# A Nanobody Meets a TonB C-Terminal Domain Protein, Change by Change

The target is a TonB C-terminal domain-containing protein from an unclassified Brevundimonas, and the binder is a nanobody.

Target sequence: MFAILAGLTLIAAQNAPEATPRDWLDKDPLVKFAPDSRMETPTPMGSWTGRAFMTITCVVGESGALDDCRMLRETPTGRINARTAIRAFRHARLDLSDPAGPRPGDTVTTELILNRAWLRR

Starting nanobody: QVQLVESGGGSVQAGGSLRLSCAASGSTLSRYAMAWFRQAPGKGREGVAVIGSRTDYADAVKGRFTISQDNAKNTLYLQMNSLKPEDTAMYYCAALNRGLIPSFGEFFFFAAYWGQGTQVTVSS

Modelled complex:
């Protein structure tokens, strides 16, 4: 099929080689979590009040799961159990239905803020 | 950076209704999952309702309370119907890390921003 040969070449070009993975923030409008997505609460360590800030980056999996999560920053250090902060994403899932949004292989970076200001009230 | 101001609290007899509002400034509500918490005197804080990637309610309020938001007005609402004396509490609006909705018992640890609260008092 001669038109198919030209069409297959054009289709392959339209399906361009794997694009460079993109970096997303969880706040970007095109980053959408699936309705069944949920996060487990990281475990606090010790006694403190105020905010704990964590920057965690994950790789988007084929089903929208968040894989290979890693802690990039924690401010202040030592307030949150790092293992539980990573495991908090094990049930998180993105909605990948928008072709303009995240794709498998992209990264999503999350800035988590845990706020214990209300504990004294 | 996000400021949340609750309003609409007050006193009402059992069986009555109230609608709470939470005006947000400094950012748009669509960047967060939004929630209502409450704290009765002498008790711990508890989650009431959340709206984000899904909508969910504490068992004690399911069927009676409805959470909603108006993105054009940047305002979160809690419609409270069939109020009971047990609903007496300070009610707080909260902004959560978007898309990550924990169980209600862990809810306040994910709340990045909180309002100052509005009192709801339900008398017999």
């Amino acid at each position: 099929m001669f038109a198919i040969l030209a069409g297959l070449t054009l289709i392959a070009a339209q399906n361009a080689p794997e694009a460079t993975p993109r970096d997303w923030l969880d706040k970007d409008p095109l980053v959408k979590f699936a309705p069944d997505s949920r996060m487990e609460t990281p475990t606090p360590m010790g006694s403190w009040t105020g905010r704990a800030f964590m920057t965690i980056t994950c790789v988007v999996g084929e089903s929208g799961a968040l894989d290979d999560c890693r802690m990039l920053r924690e401010t202040p250090t030592g307030r949150i159990n790092a293992r539980t902060a990573i495991r908090a994403f094990r049930h998180a899932r993105l909605d990948l239905s928008d072709p303009a949004g995240p794709r498998p292989g992209d990264t999503v970076t999350t800035e988590l803020i845990l706020n214990r200001a209300w504990l004294r009230r | 950076q996000v400021q949340l101001v609750e309003s609409g609290g007050g006193s009402v007899q059992a069986g009555g209704s109230l609608r709470l509002s939470c005006a947000a400034s400094g950012s748009t509500l669509s960047r967060y999952a939004m929630a209502w918490f409450r704290q009765a005197p002498g008790k711990g804080r508890e989650g009431v309702a959340v709206i984000g990637s899904r909508t969910d309610y504490a068992d004690a309020v399911k069927g009676r309370f409805t959470i909603s938001q108006d993105n054009a007005k940047n305002t979160l609402y809690l419609q409270m119907n069939s109020l009971k004396p047990e609903d007496t509490a300070m009610y707080y609006c909260a902004a959560l890390n978007r898309g990550l909705i924990p169980s209600f018992g862990e809810f306040f640890f994910f709340a990045a921003y909180w309002g100052q609260g509005t009192q709801v008092t339900v008398s017999s």

Structures and outcomes alike are computed, not measured: each shift in binding reflects how favorably a structure prediction model judges that variant's interface.

## R31L/S53K/F109I

Q: The starting design is the first running best. Take R31 in CDR1, S53 in CDR2 and F109 in CDR3, and make R31L/S53K/F109I. Is the variant predicted to strengthen or weaken binding to the target?

A: Predicted to weaken it, so the starting design stays. In that design the binder's R31 lies against the target's K27 and S53 against F33, while F109 only grazes the strand residues I113, L114 and N115, and R116 beyond them. The model cannot place the variant reliably, so there are no new contacts to read, and the three changes cannot be told apart.

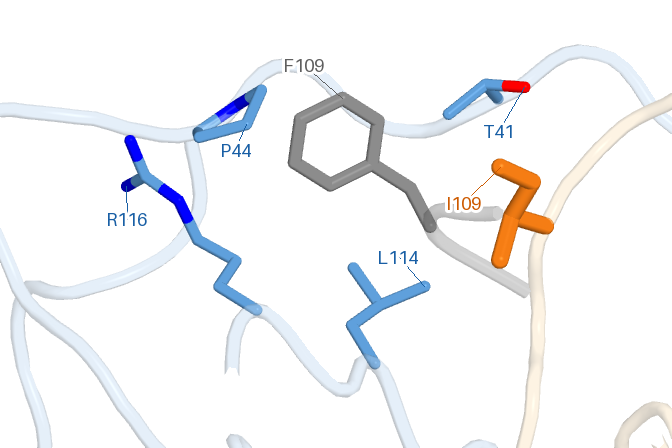
The binder's F109I, with the old side chain in gray, the new one in orange and the target's T41, P44, L114 and R116 in blue; the variant is laid onto the earlier design's pose. Here and below, any dashes link polar atoms that lie close in one sampled model; only those that persist from model to model count as bonds in the text.

## R98K/E106D

Q: Both changes are in CDR3, and both keep the charge of the side chain they replace. Is predicted binding to the target lower or higher after R98K/E106D?

A: Higher, by a large margin; both changes are carried forward. R98's side chain hydrogen-bonds to the backbone of the target's V31. K98 reaches the backbone of D26, D28 and V31, and also rests on F33. A likely reason is that a positive side chain suits a loop holding two acidic residues. D106 loses E106's hydrogen bond to T41, so the contacts show no gain from that half, though the two are not tested separately. Elsewhere, R54 gains a hydrogen bond to the backbone of P35, and A112 loses one to R51.

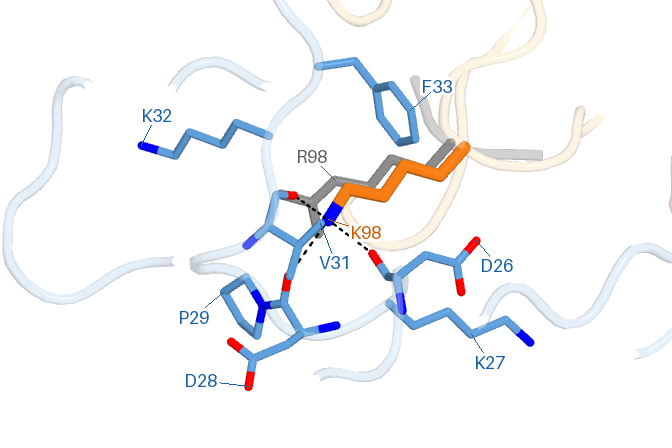
The binder's R98K with the target's D26, K27, D28, P29, V31, K32 and F33.

## L100F/F108L/Y113W

Q: Three more CDR3 positions change, and every new side chain is still largely nonpolar. Is predicted binding to the target enhanced by L100F/F108L/Y113W?

A: No, it is greatly diminished, and the running best stands. L100 packs against the target's M39, which F100 hardly meets. L108 finds W118, which F108 does not touch, and W113 keeps Y113's contacts with R51 and I113. R54 loses its hydrogen bond to the backbone of S37. The bulkier F100 may fit poorly beside M39, but that is only an inference, since three changes arrive together.

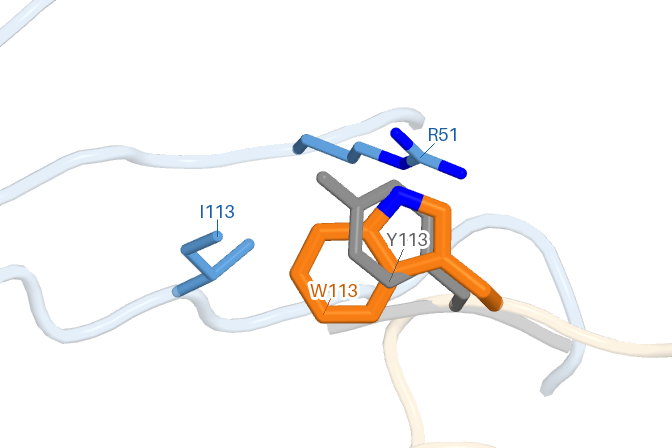
The binder's Y113W with the target's R51 and I113.

## F108L/Y113W

Q: Now L100 stays, and only the other two changes are made. Does F108L/Y113W leave the predicted affinity intact?

A: No, predicted affinity drops sharply, and neither change is kept. In the running best, F108 has no lasting contact with the target, while Y113 packs on R51 and I113. The model settles on no dependable position for this variant, so the contacts do not explain the fall. It does show that restoring L100 is not enough to rescue the pair.

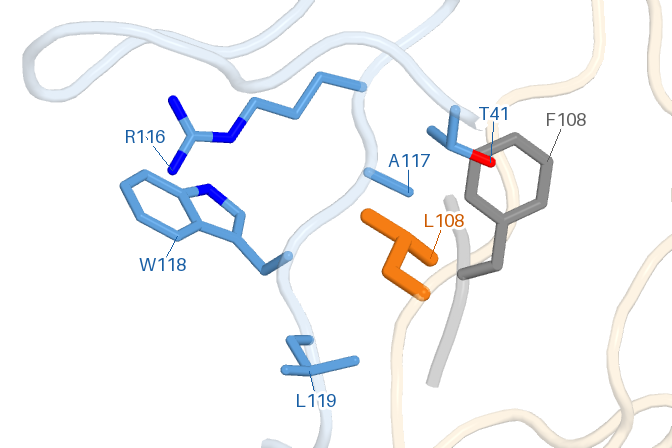
The binder's F108L with the target's T41, R116, A117, W118 and L119.

## F107Y/F108L/Y113W

Q: Keep that same pair and add a hydroxyl next door, at CDR3 position 107. Is F107Y/F108L/Y113W predicted to strengthen or weaken binding?

A: Predicted to strengthen it, so all three changes join the running best. L108 now packs on the target's W118. W113 stays on R51 but leaves I113. The backbones of F109 and A111 gain hydrogen bonds to N115, and that of A112 gains one to R51. Set against the previous step, F107Y makes the difference in this company. Yet neither F107 nor Y107 touches the target steadily, so the contacts do not say why.

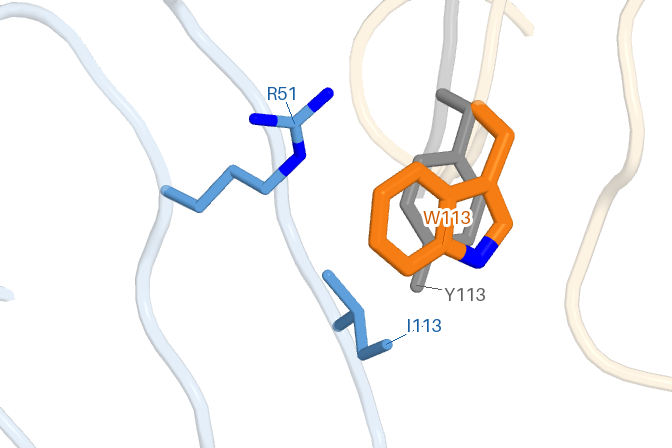
The binder's Y113W with the target's R51 and I113.

## I101L

Q: One CDR3 residue is swapped for its isomer. Is predicted binding lower or higher after I101L?

A: Higher, and L101 is carried forward. I101 only skims the target's S37, R38 and M39; with L101, the backbone at this position pairs with the backbone of M39. The two side chains match in size and greasiness, so the gain probably comes from how the loop settles rather than from new side-chain chemistry.

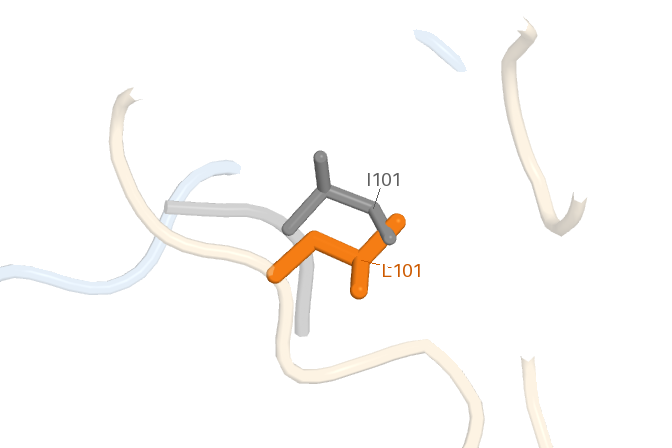
The binder's I101L, with no target residue close enough to be drawn.

## S53N

Q: In CDR2, a small polar side chain becomes a longer polar one. Is predicted binding enhanced by S53N?

A: No, it is essentially unaltered, and the running best keeps S53. S53 packs on the target's F33. N53 does too, adds A34, and hydrogen-bonds to A34's backbone. Meanwhile the neighboring R54 loses its hydrogen bond to the backbone of P35. Gain and loss may simply cancel.

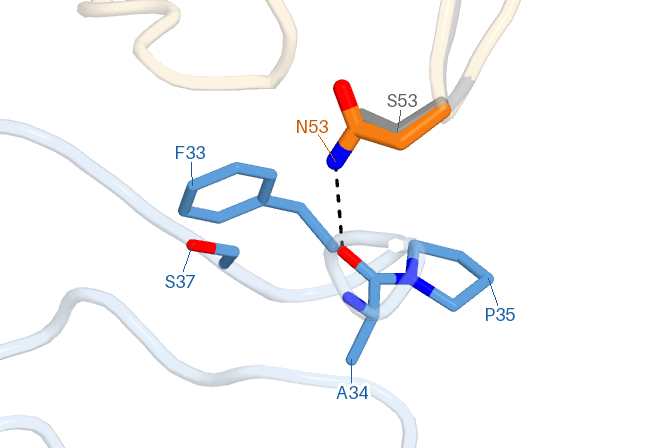
The binder's S53N with the target's F33, A34, P35 and S37.

## K98Y/P102V

Q: Position 98 gives up its charge for an aromatic ring, and P102, also in CDR3, becomes valine. Does K98Y/P102V leave the predicted affinity intact?

A: No, predicted affinity drops steeply, and both changes are dropped. K98 hydrogen-bonds to the backbone of the target's D26, D28 and V31. Y98 keeps a hydrogen bond only to D26, though it packs on F33, M39 and F89, and V102 packs on M39. S53 loses F33, and R54 loses its hydrogen bonds to the backbone of P35 and S37. The extra greasy contact evidently does not compensate; losing the positive charge is a plausible cause, but P102V is not ruled out.

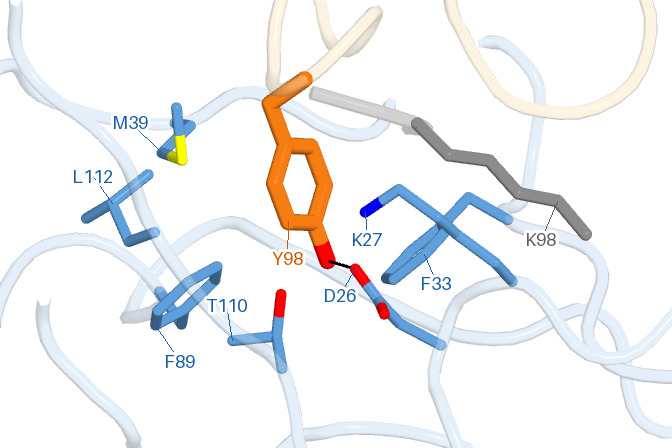
The binder's K98Y with the target's D26, K27, F33, M39, F89, T110 and L112.

## Y32S/R54H

Q: CDR1 loses an aromatic ring and CDR2 trades arginine for histidine. Is Y32S/R54H predicted to strengthen or weaken binding?

A: Predicted to weaken it greatly, so neither change is kept. Y32 packs on the target's K27, and S32 is probably too small to do so. R54 packs on P35 and hydrogen-bonds to the backbone of P35 and S37; H54 turns to R38 instead. The whole pose shifts, costing S53 its contact with F33 and N97 its contacts with L112 and I113. The two changes share the blame.

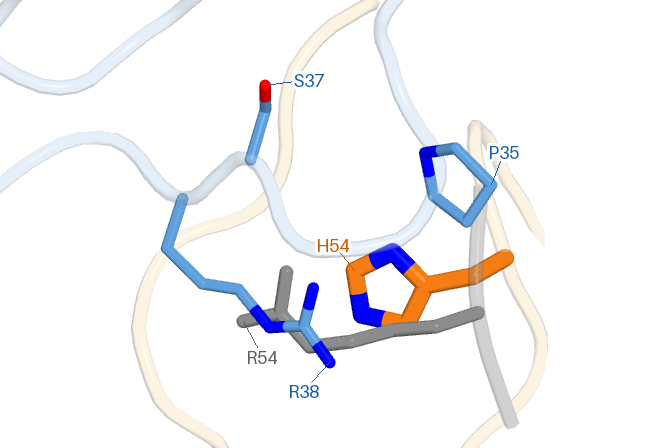
The binder's R54H with the target's P35, S37 and R38.

## G99S/P102R

Q: Two CDR3 residues that sit lightly on the target both become polar. Is predicted binding lower or higher after G99S/P102R?

A: Much lower, and the running best is unchanged. G99 lightly touches the target's F33 and S37, and P102 lightly touches R38, M39 and T41. The variant gets no trustworthy placement, so its contacts are unknown. One possible reason is that R102 would bring a positive charge near R38, which is also positive.

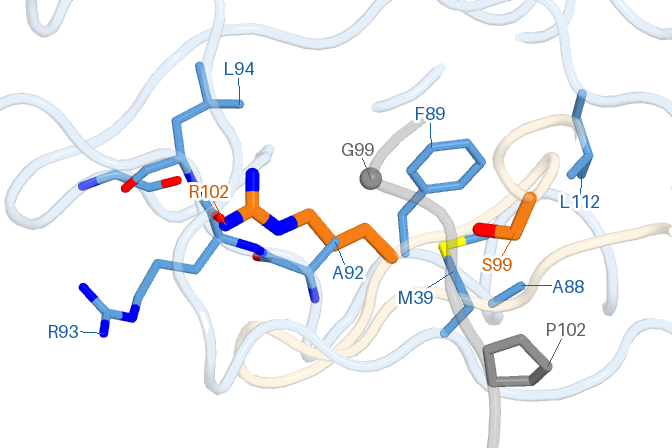
The binder's G99S and P102R with the target's M39, G64, A88, F89, A92, R93, L94 and L112, the variant laid onto the earlier design's pose.

## L101A/F110W/A111M

Q: Along CDR3, one side chain shrinks and two grow. Is predicted binding enhanced by L101A/F110W/A111M?

A: No, it is severely diminished, and none of the three is kept. F110 packs among the target's M39, T41, P42, L112 and L114, while L101 and A111 hydrogen-bond through their backbones to M39 and N115. The model loses its grip on where the variant sits. The larger W110 may not fit where F110 does, but nothing here separates the three.

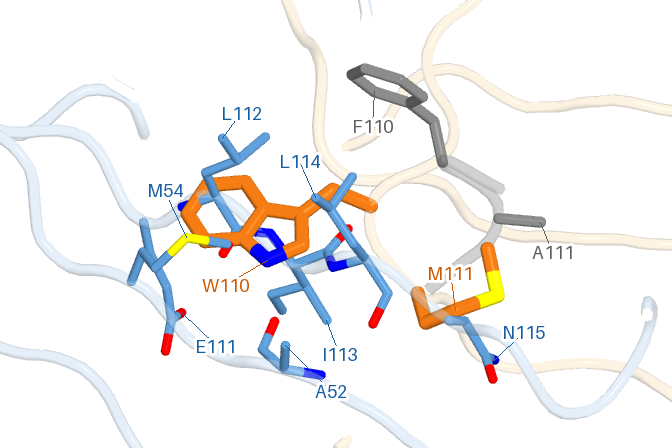
The binder's F110W and A111M with the target's A52, M54, E111, L112, I113, L114 and N115, the variant laid onto the earlier design's pose.

## L100R

Q: A single CDR3 leucine becomes arginine. Does L100R leave the predicted affinity intact?

A: No, predicted affinity falls heavily, and L100 stays. L100 packs on the target's F33, M39 and L112, all nonpolar. A charged side chain is likely a poor match for that company. No pose for R100 is firm enough to show where it goes, but the change stands alone, so the loss belongs to it.

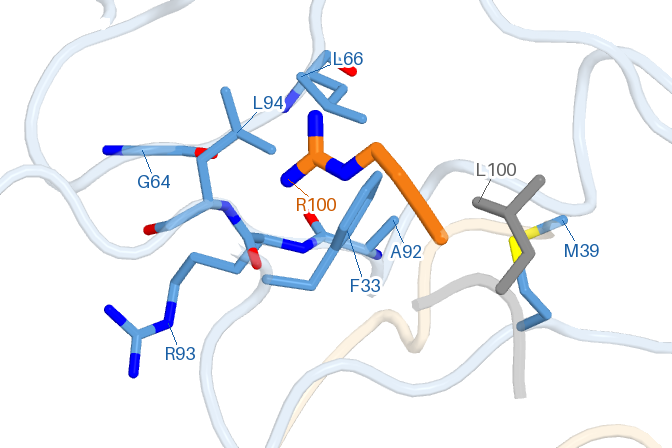
The binder's L100R with the target's F33, M39, G64, L66, A92, R93 and L94, the variant laid onto the earlier design's pose.

## R54N/S103Y/F110P

Q: CDR2 loses a charge, and CDR3 gains one ring at 103 and loses another at 110. Is R54N/S103Y/F110P predicted to strengthen or weaken binding?

A: Predicted to weaken it markedly; the running best holds. R54 has its hydrogen bonds to the backbone of the target's P35 and S37, S103 only brushes R38 and M39, and F110 packs on M39, T41, P42, L112 and L114. The variant's position is too uncertain to read. P110 is smaller and has no aromatic ring, so it probably covers less of that patch, though the other two changes may matter as well.

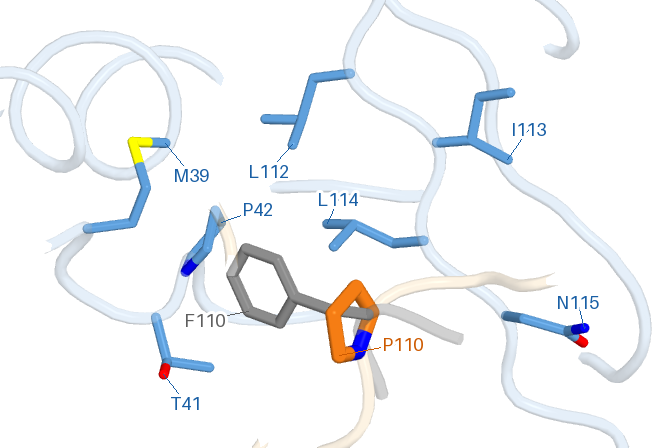
The binder's F110P with the target's M39, T41, P42, L112, I113, L114 and N115, the variant laid onto the earlier design's pose.

## N97S

Q: One polar CDR3 side chain is replaced by a shorter polar one. Is predicted binding lower or higher after N97S?

A: Far lower, so N97 stays. N97 packs on the target's L112 and I113 and hydrogen-bonds to I113's backbone. S97 hydrogen-bonds to the backbone of E111 instead. R31 and Y32 come off K27, and S53 comes off F33, while A111 gains W118. Serine's shorter reach is the likely reason, and the damage spreads well beyond the changed residue.

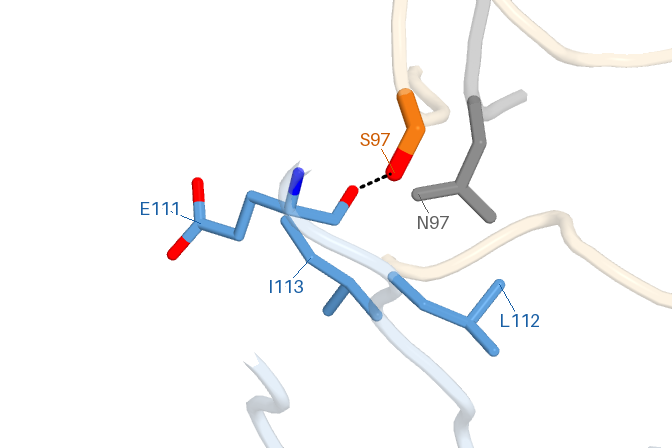
The binder's N97S with the target's E111, L112 and I113.

## R54N/L108G/F109M

Q: CDR2 loses its arginine again, while in CDR3 a leucine shrinks to glycine and a phenylalanine becomes methionine. Is predicted binding enhanced by R54N/L108G/F109M?

A: No, it is strongly diminished, and all three changes are left out. N54 still packs on the target's P35 but loses R54's hydrogen bonds. G108, with no side chain to offer, gives up W118. F109 packs on T41, P44, W48, L114, N115 and R116; M109 keeps only P44. L101 also loses its backbone pairing with M39. New contacts from S53 and K98 to F33 do not make up for this, and the three losses cannot be ranked.

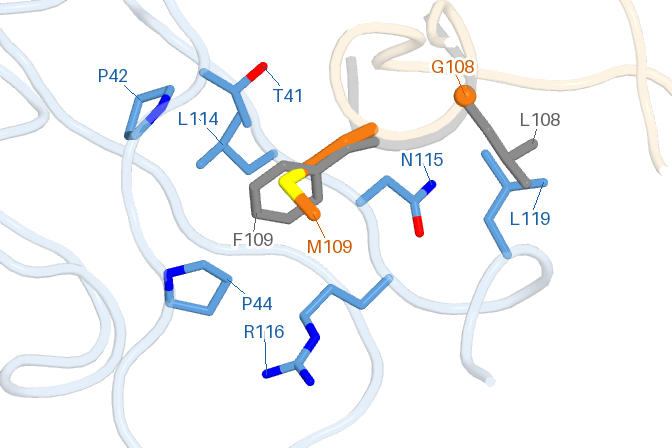
The binder's L108G and F109M with the target's T41, P42, P44, L114, N115, R116 and L119.

## The best design

The overall best is the starting nanobody with R98K/I101L/E106D/F107Y/F108L/Y113W, and its predicted binding is far stronger than the start's.

Final nanobody: QVQLVESGGGSVQAGGSLRLSCAASGSTLSRYAMAWFRQAPGKGREGVAVIGSRTDYADAVKGRFTISQDNAKNTLYLQMNSLKPEDTAMYYCAALNKGLLPSFGDYLFFAAWWGQGTQVTVSS

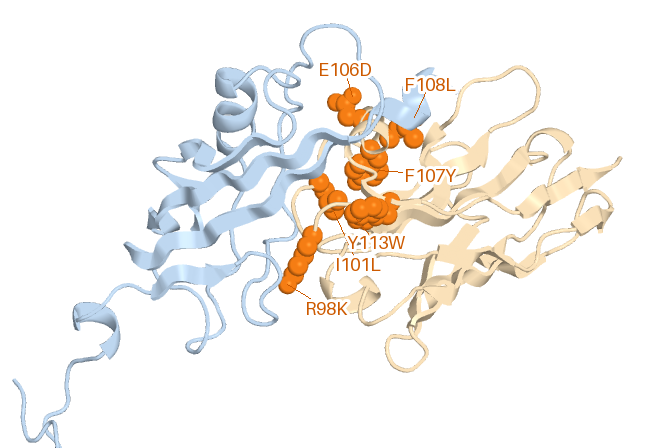
The whole final complex, with the target in pale blue, the binder in pale orange and the side chains that differ from the start as orange spheres.

## What this target wants from a binder

The predictions favor a CDR3 that does most of the work, with CDR1 and CDR2 in support. The clearest lessons come from single changes. Position 100 wants a nonpolar side chain against F33, M39 and L112, not a charge. Position 97 wants asparagine, since even serine falls short. Position 101 favors leucine over isoleucine. Position 53 tolerates serine or asparagine equally.

Other lessons keep some doubt, because changes came together. Lysine looks best at 98, facing the D26 to V31 loop. Phenylalanine at 109 and 110 covers the target's T41 to P44 stretch and the strand around L114, and no replacement tried there helps. Leucine at 108 meets W118, but it and W113 pay off only alongside Y107, for reasons the contacts do not reveal. Y32 on K27, and R54 on P35 and S37, also seem worth keeping.

What to avoid, on these predictions, is putting a charge in the greasy patch at 100, shrinking the side chains that cover the target, or counting a new contact as a gain before checking what its neighbors lose.